Substitutions in an antibody Fv against defensin-like protein 226

The starting design is an antibody Fv modelled against a loop and neighbouring strand of defensin-like protein 226 from Arabidopsis thaliana. All structures and changes in binding here are computed, not measured.

Target: KTKWGCDMNRPFPGKCGTNGKDTCISDIKKMPGAPKDLVVRCECSQRFVWKGYPPERLCKCQYDC

Starting design: VH: QVQLQQSGPRLVRPSQTLSLTCAISGDSVTGTRSLWSWIRQSPSRGLEWLGRTYYNTKWYDDYAVSVKSRITVNPDTSRNQFTLQLNSVTPEDTALYYCARLSPEGVSGPGSFDYWGQGTLVTVSS VL: QSALTQPASVSGSPGQSITISCTGTSSDIGSDDLVSWYQQHPDKAPKVLLYEVSERPSGVSSRFSGSKSGNTASLTISGLQAEDQADYHCSSVNDDERWVFGGGTKLTVL

Modelled complex:
């Protein structure tokens, strides 16, 4: 039984795309120090960037703590 | 690390131009993802963002609608500073003027005003 | 008038929690979750407490937290301390990509 109470919100380069949730899950799992069996649920949104800068995504993720 | 040092006159007559300078140390006026802003504060209007400039292969400028017809923010790369020019001032422009850096936390993003100048109280009066 | 509306003053006792609201139109709050909060002690420049609604810069106490629901953002200060007595300003990037500020809130610690 998993309780989704802890948050991890991180920006990454690039757009969410059509599979933004999965892209964010992959991003979080690739972070240095991430447990190999980490289970997260993520939502992706386009992050605001100033004109002239490349797009970014914001991964808002929850994990069991 | 980053410091913003303001200079300029504290008294300006109505209809004249208010000019202030913000000298930067610890960063560059062309610094990556750093935006350079002017913000003023008065008892009647609180904090009021006036405008900003930043460099990314070219200069990008924008200004608050309320002052857009009268304001210019000018970078000076050789002196590593940026200036505020506000034309045709009236007593309503009396305020404490700040320069500030807008810079992202972490990897990237829109940022926050993380370093502020010391402030310059400018009085517009005959 | 300020684009964002804050209460003019709030008060609390040491150890209590207080919340300061910040409300605007949908266009002034903007659609990108870019609300920031600044603390300003007398005769000092503002200092950022939170950005992007709820993110804390390095060195800012976890007693400061933020949230947003609809067009209202909130700053909560838990475990209120005497040094929290200050002015608090909210800001956002509006839909025209310009910064707007609230009118400010004076917090008194009794």
């Amino acid at each position: 039984k998993t309780k989704w109470g802890c948050d991890m919100n991180r920006p990454f380069p690039g757009k969410c795309g059509t599979n933004g949730k999965d892209t964010c899950i992959s991003d979080i799992k690739k972070m240095p120090g991430a447990p190999k069996d980490l289970v997260v649920r993520c939502e992706c949104s386009q992050r605001f960037v100033w004109k002239g800068y490349p797009p970014e995504r914001l991964c808002k993720c929850q994990y069991d703590c | 690390q980053v410091q913003l040092q303001q200079s300029g006159p504290r008294l300006v007559r109505p209809s004249q131009t208010l000019s202030l300078t913000c000298a930067i140390s610890g960063d560059s006026v062309t610094g990556t993802r750093s935006l350079w802003s002017w913000i003023r504060q008065s008892p009647s209007r609180g904090l009021e963002w006036l405008g900003r400039t930043y460099y990314n292969t070219k200069w990008y400028d924008d200004y608050a609608v309320s002052v857009k017809s009268r304001i210019t923010v000018n970078p000076d790369t050789s002196r590593n500073q940026f200036t505020l020019q506000l034309n045709s001032v009236t007593p309503e422009d009396t305020a404490l003027y700040y320069c500030a850096r807008l810079s992202p936390e972490g990897v990237s993003g829109p940022g926050s005003f993380d370093y502020w100048g010391q402030g310059t109280l400018v009085t517009v009066s005959s | 008038q300020s684009a964002l509306t804050q209460p003019a003053s709030v008060s609390g006792s040491p150890g209590q929690s207080i919340t300061i609201s910040c409300t605007g139109t949908s266009s002034d709050i903007g659609s990108d979750d870019l609300v920031s909060w600044y603390q300003q002690h007398p005769d000092k420049a503002p200092k950022v407490l939170l950005y992007e609604v709820s993110e804390r810069p390095s060195g800012v106490s976890s007693r400061f937290s933020g949230s947003k629901s609809g067009n209202t953002a909130s700053l909560t200060i838990s475990g209120l301390q005497a040094e929290d007595q200050a002015d608090y300003h909210c800001s956002s990037v509006n839909d025209d990509e310009r910064w707007v500020f609230g009118g400010g809130t004076k917090l008194t610690v009794l």

Numbering is sequential along each chain, and binder residues are marked heavy or light. Target F48 lies against heavy P110 and light D32, L34 and E97. Target W50 sits among heavy L35, Y54 and L102 and light W99, while target Y53 meets heavy R33, Y54 and N56. Salt bridges join heavy R33 to target E56 and light E52 to target R47.

1. What does heavy P110→E do, replacing a CDR-H3 proline that touches target R47 and F48 and hydrogen-bonds through its backbone to W50? Predicted affinity decreases sharply, and the starting design stays. The variant has no reliable placement, perhaps because a charged side chain suits this aromatic patch poorly.

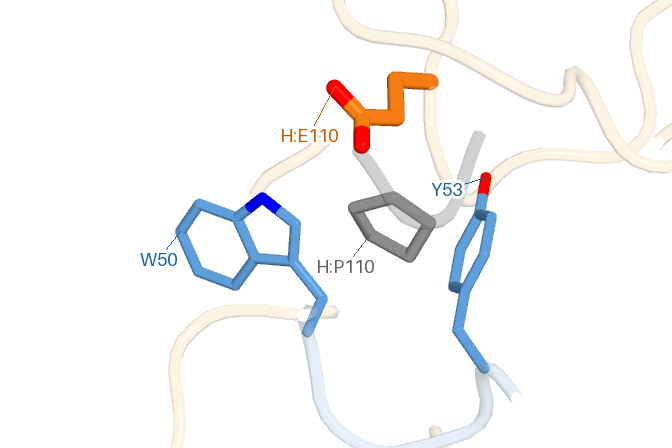
Heavy P110→E near target W50 and Y53, with the old side chain gray, the new one orange and target residues blue. Here and below, any dashes link polar atoms that lie close in one sampled model; the text goes by what most predictions agree on, which may be fewer bonds.

2. Heavy P104, also in CDR-H3, makes no lasting target contact. How does P104→L fare? It ranks better and becomes the best design so far. Leucine rests against target Y53, plausibly adding hydrophobic burial. Nearby contacts shift too: heavy T32 gains a backbone hydrogen bond to target Y53, while heavy R33 releases target Y53 and E56.

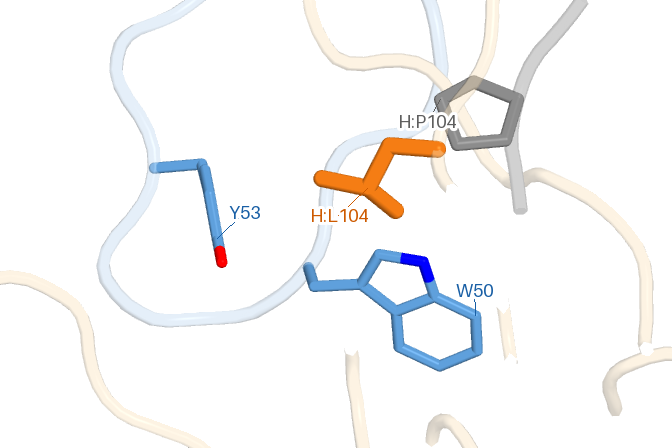
Heavy P104→L with target W50 and Y53.

3. In CDR-H2, heavy Y54 and N56 touch target Y53 and hydrogen-bond to the backbone of target K51 and G52, respectively. What if heavy Y54→Q and N56→F accompany heavy P110→Y, beside target F48? The variant ranks far worse and is dropped. No dependable binding mode emerges, and no single substitution can be blamed.

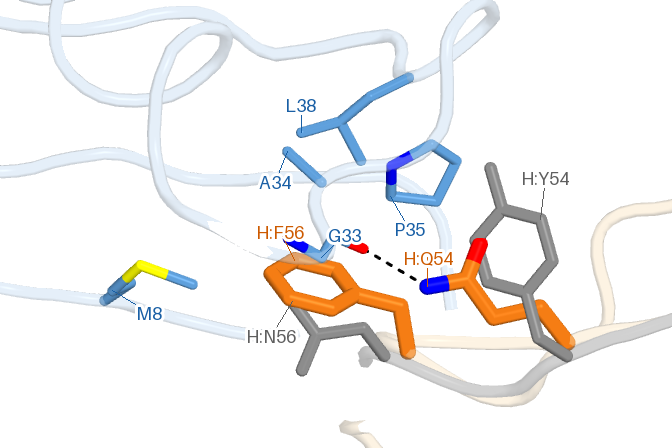
Heavy N56→F and Y54→Q with target M8, G33, A34, P35 and L38.

4. Light E97 in CDR-L3 touches target F48 and W50 and bonds to the K51 backbone. Does E97→Q matter? Predicted affinity is about unchanged, so it is not kept. The amide, which can donate hydrogen bonds, adds one to the target V49 backbone without evident benefit.

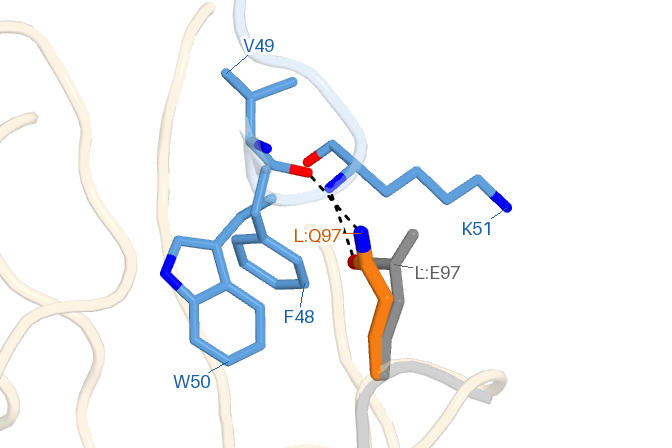
Light E97→Q with target F48, V49, W50 and K51.

5. Heavy E105 in CDR-H3 only grazes target R47. What follows from E105→T? The variant ranks about level and is set aside. Threonine hydrogen-bonds to target R47, but bonds from heavy S108 to target E56 and light E97 to target K51 disappear, possibly cancelling the gain.

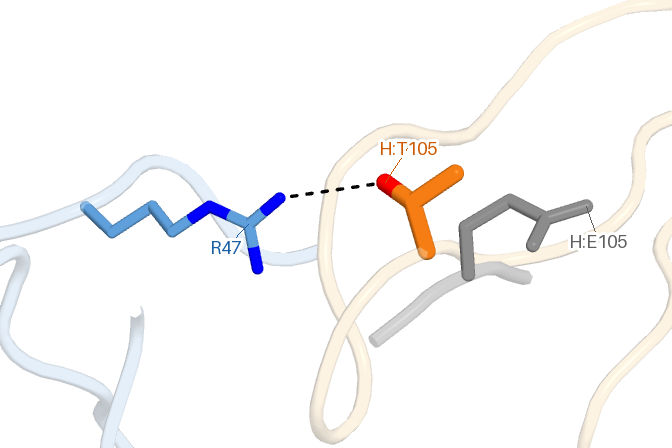
Heavy E105→T with target R47.

6. Heavy V107 in CDR-H3 lies against target P11, F12, P13 and E56. How does V107→Y fare with heavy N56→R and light E97→Q, which replace backbone partners of target G52 and K51? Together they are predicted to destabilize the complex greatly, leaving its arrangement uncertain. Since the light substitution was neutral alone, suspicion falls on the heavy pair.

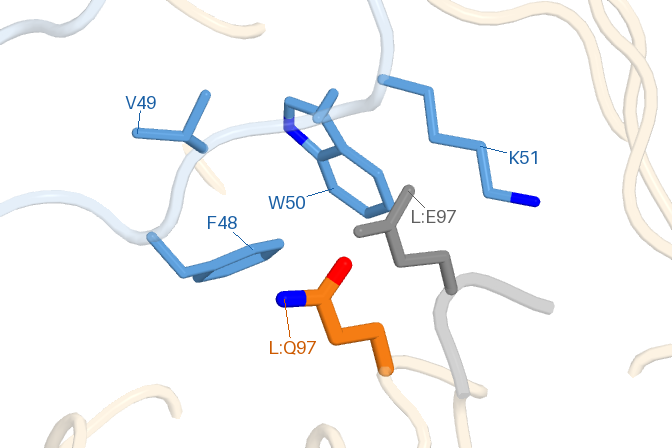
Light E97→Q, one of this variant's substitutions, with target F48 through K51.

7. Heavy S108 in CDR-H3 touches target Y53 and hydrogen-bonds to E56 through both backbone and side chain. What does S108→G bring? Predicted affinity decreases steeply, and the model cannot place the Fv reliably. Losing the hydroxyl and loosening the loop may both contribute.

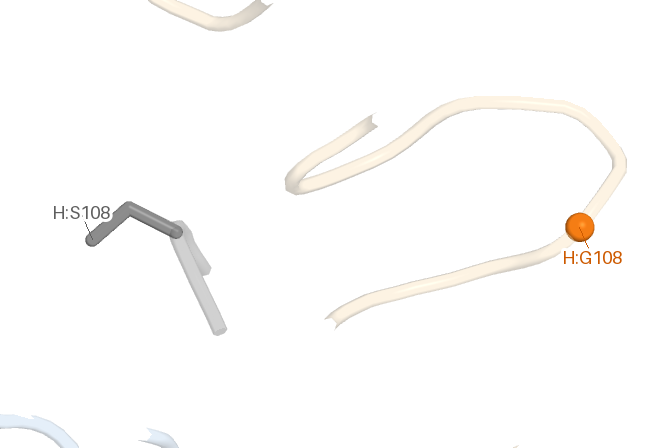
Heavy S108→G, with no target residue near enough to draw.

8. Heavy P110 still touches target F48 and bonds to W50. What about P110→W? It ranks worse and is not adopted. Tryptophan contacts target R47, F48 and W50, but heavy V107 loses target F12, P13 and E56. Fitting the large ring may cost CDR-H3 more than it gains in this setting.

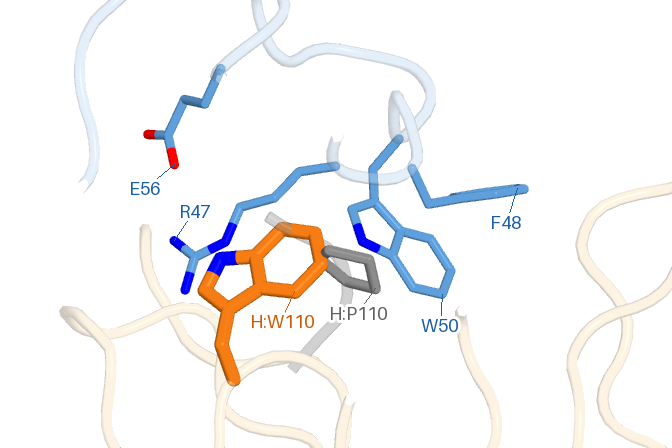
Heavy P110→W with target R47, F48, W50 and E56.

9. In CDR-H1, heavy R33 brushes target Y53 and heavy S34 has no regular partner. What happens when R33→Y and S34→L join heavy Y54→Q, at a contact with target K51 and Y53? The variant ranks far worse, with no settled geometry. Losing the heavy Y54 ring is one possible cause, but it is not isolated.

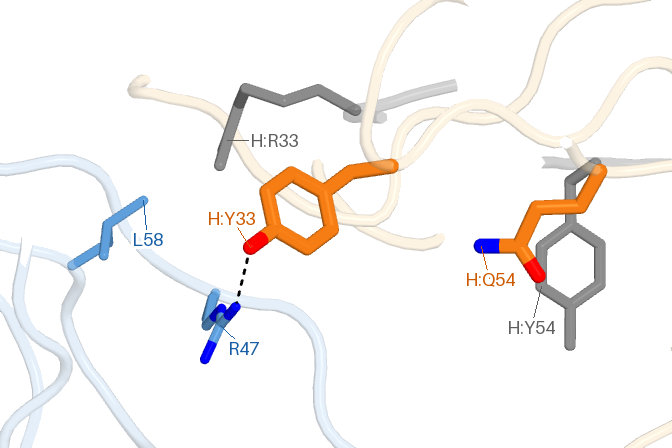
Heavy R33→Y and Y54→Q with target R47 and L58.

10. Heavy L35 in CDR-H1 sits against target W50. How does L35→W compare? It is predicted to destabilize the complex severely. No convincing fit is found, probably because the space around target W50 cannot take a bulky ring from this position.

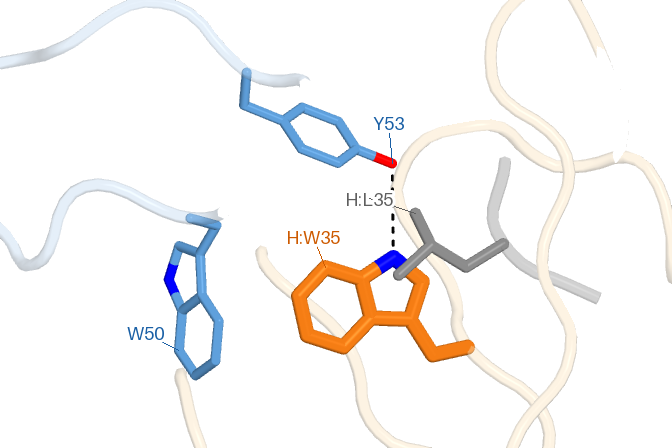
Heavy L35→W with target W50 and Y53.

11. Heavy N56 bonds to the target G52 backbone and touches Y53. What is the effect of N56→L? Predicted affinity decreases greatly, and the docking becomes uncertain. Leucine is similar in size but its side chain cannot hydrogen-bond, suggesting that polarity matters here.

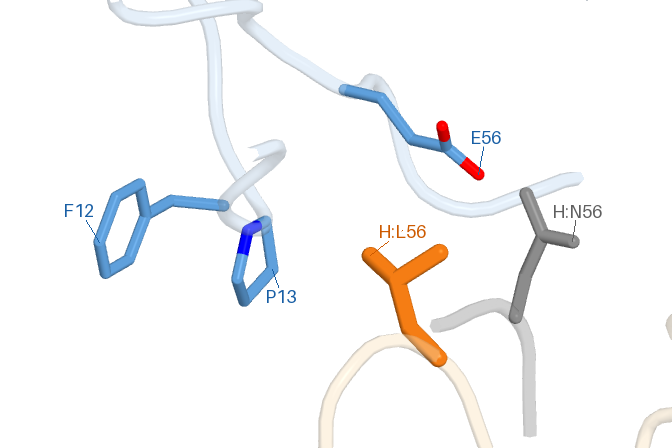
Heavy N56→L with target F12, P13 and E56.

12. What comes of combining heavy L35→Q, N56→R and L104→P, at contacts with target W50, G52 and Y53, respectively? The variant ranks far worse and lacks a trustworthy orientation. It replaces two hydrophobic side chains and a short hydrogen-bonding one, and any of these changes could be responsible.

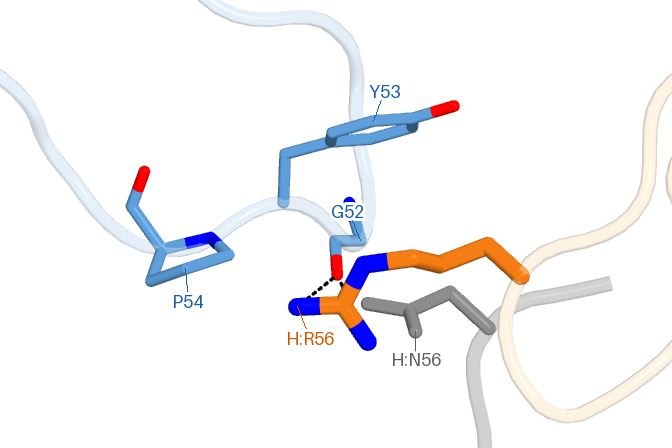
Heavy N56→R with target G52, Y53 and P54.

13. How does heavy V107→Y do alone, where valine meets target P11, F12, P13 and E56? Predicted affinity hardly moves, and valine stays. Tyrosine gives up target P11 but adds a backbone hydrogen bond to E56, so this site appears to tolerate a larger residue.

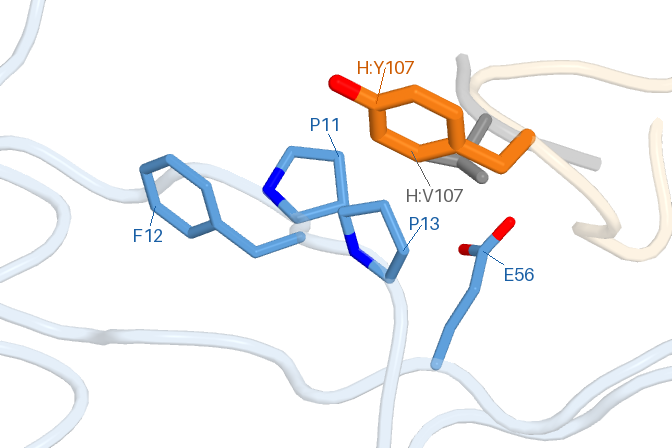
Heavy V107→Y with target P11, F12, P13 and E56.

14. How does heavy N56→R do alone, where asparagine meets target G52 and Y53? It is predicted to destabilize the complex strongly, with no clear binding mode. Arginine is probably too long for the close backbone bond, and this substitution could by itself account for variants 6 and 12.

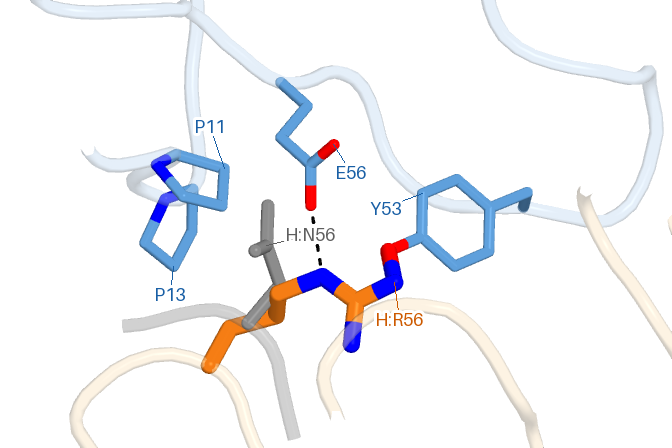
Heavy N56→R with target P11, P13, Y53 and E56.

15. Light W99 in CDR-L3 lies against target W50. What if W99→I is combined with heavy N56→S, beside target G52, and heavy P110→W, beside target F48? Predicted affinity increases, and all three enter the best design so far. Serine preserves the target G52 bond, tryptophan covers target R47, F48 and W50, and isoleucine scarcely reaches W50. Heavy R33 and D62 gain salt bridges to target E56 and K51, respectively. Because heavy P110→W ranked worse alone, the smaller light residue may make room for it, though neither companion substitution is tested separately.

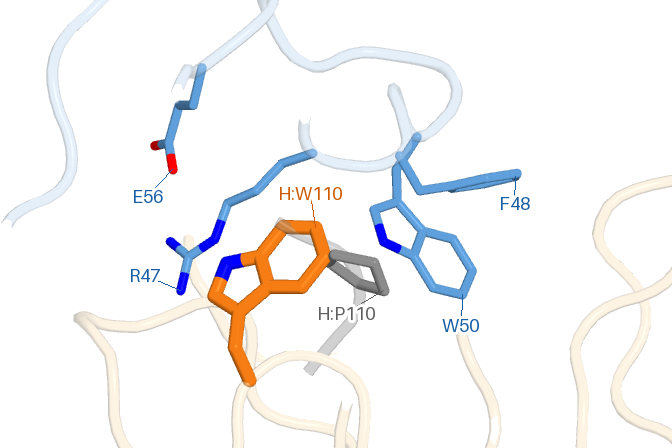
Heavy P110→W, one of this variant's substitutions, with target R47, F48, W50 and E56.

16. Light E97 now touches target F48, W50 and K51 and bonds to the K51 backbone. What does E97→Q do in this background? It ranks slightly better and is kept. Glutamine again adds a bond to the target V49 backbone, while light E52 loses its salt bridge to target R47. The added bond may help, but it also formed in the neutral variant 4, so it does not fully explain the gain.

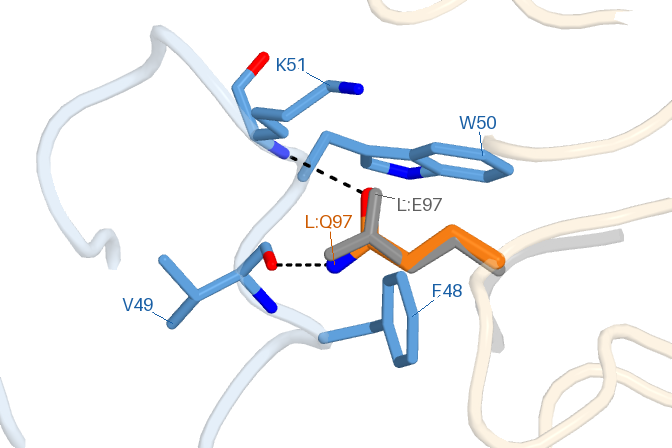
Light E97→Q with target F48, V49, W50 and K51.

The best design overall carries heavy N56→S, P104→L and P110→W with light E97→Q and W99→I. It ranks far better than the start, and its interface is predicted with moderate confidence.

Final design: VH: QVQLQQSGPRLVRPSQTLSLTCAISGDSVTGTRSLWSWIRQSPSRGLEWLGRTYYSTKWYDDYAVSVKSRITVNPDTSRNQFTLQLNSVTPEDTALYYCARLSLEGVSGWGSFDYWGQGTLVTVSS VL: QSALTQPASVSGSPGQSITISCTGTSSDIGSDDLVSWYQQHPDKAPKVLLYEVSERPSGVSSRFSGSKSGNTASLTISGLQAEDQADYHCSSVNDDQRIVFGGGTKLTVL

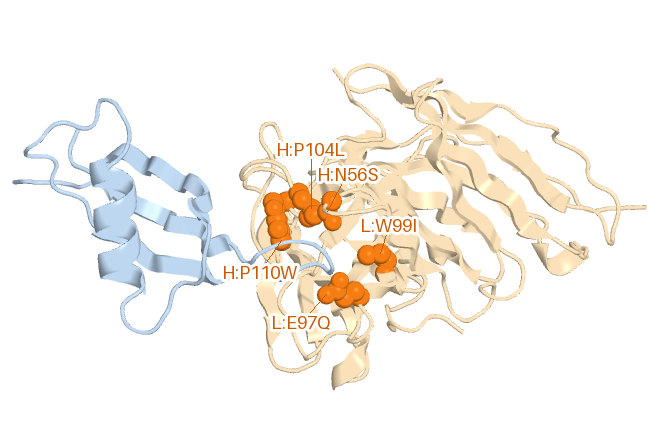
The final complex, with the target pale blue, the binder pale orange and side chains that differ from the start as orange spheres.

The predictions favor a binder that surrounds target F48, W50 and Y53 with hydrophobic side chains: leucines at heavy 35, 102 and 104, tyrosine at heavy 54, and light L34 and V93. Tryptophan at heavy 110 is favored only alongside heavy S56 and light I99. The target loop's backbone calls for hydrogen-bond partners, namely a small polar residue at heavy 56 and, marginally, glutamine over glutamate at light 97. Salt bridges from heavy R33, heavy D62 and light E55 to target E56, K51 and K60 complete the modelled interface. On the heavy chain, the predictions argue against leucine or arginine at 56, tryptophan at 35, glycine at 108 and glutamate at 110.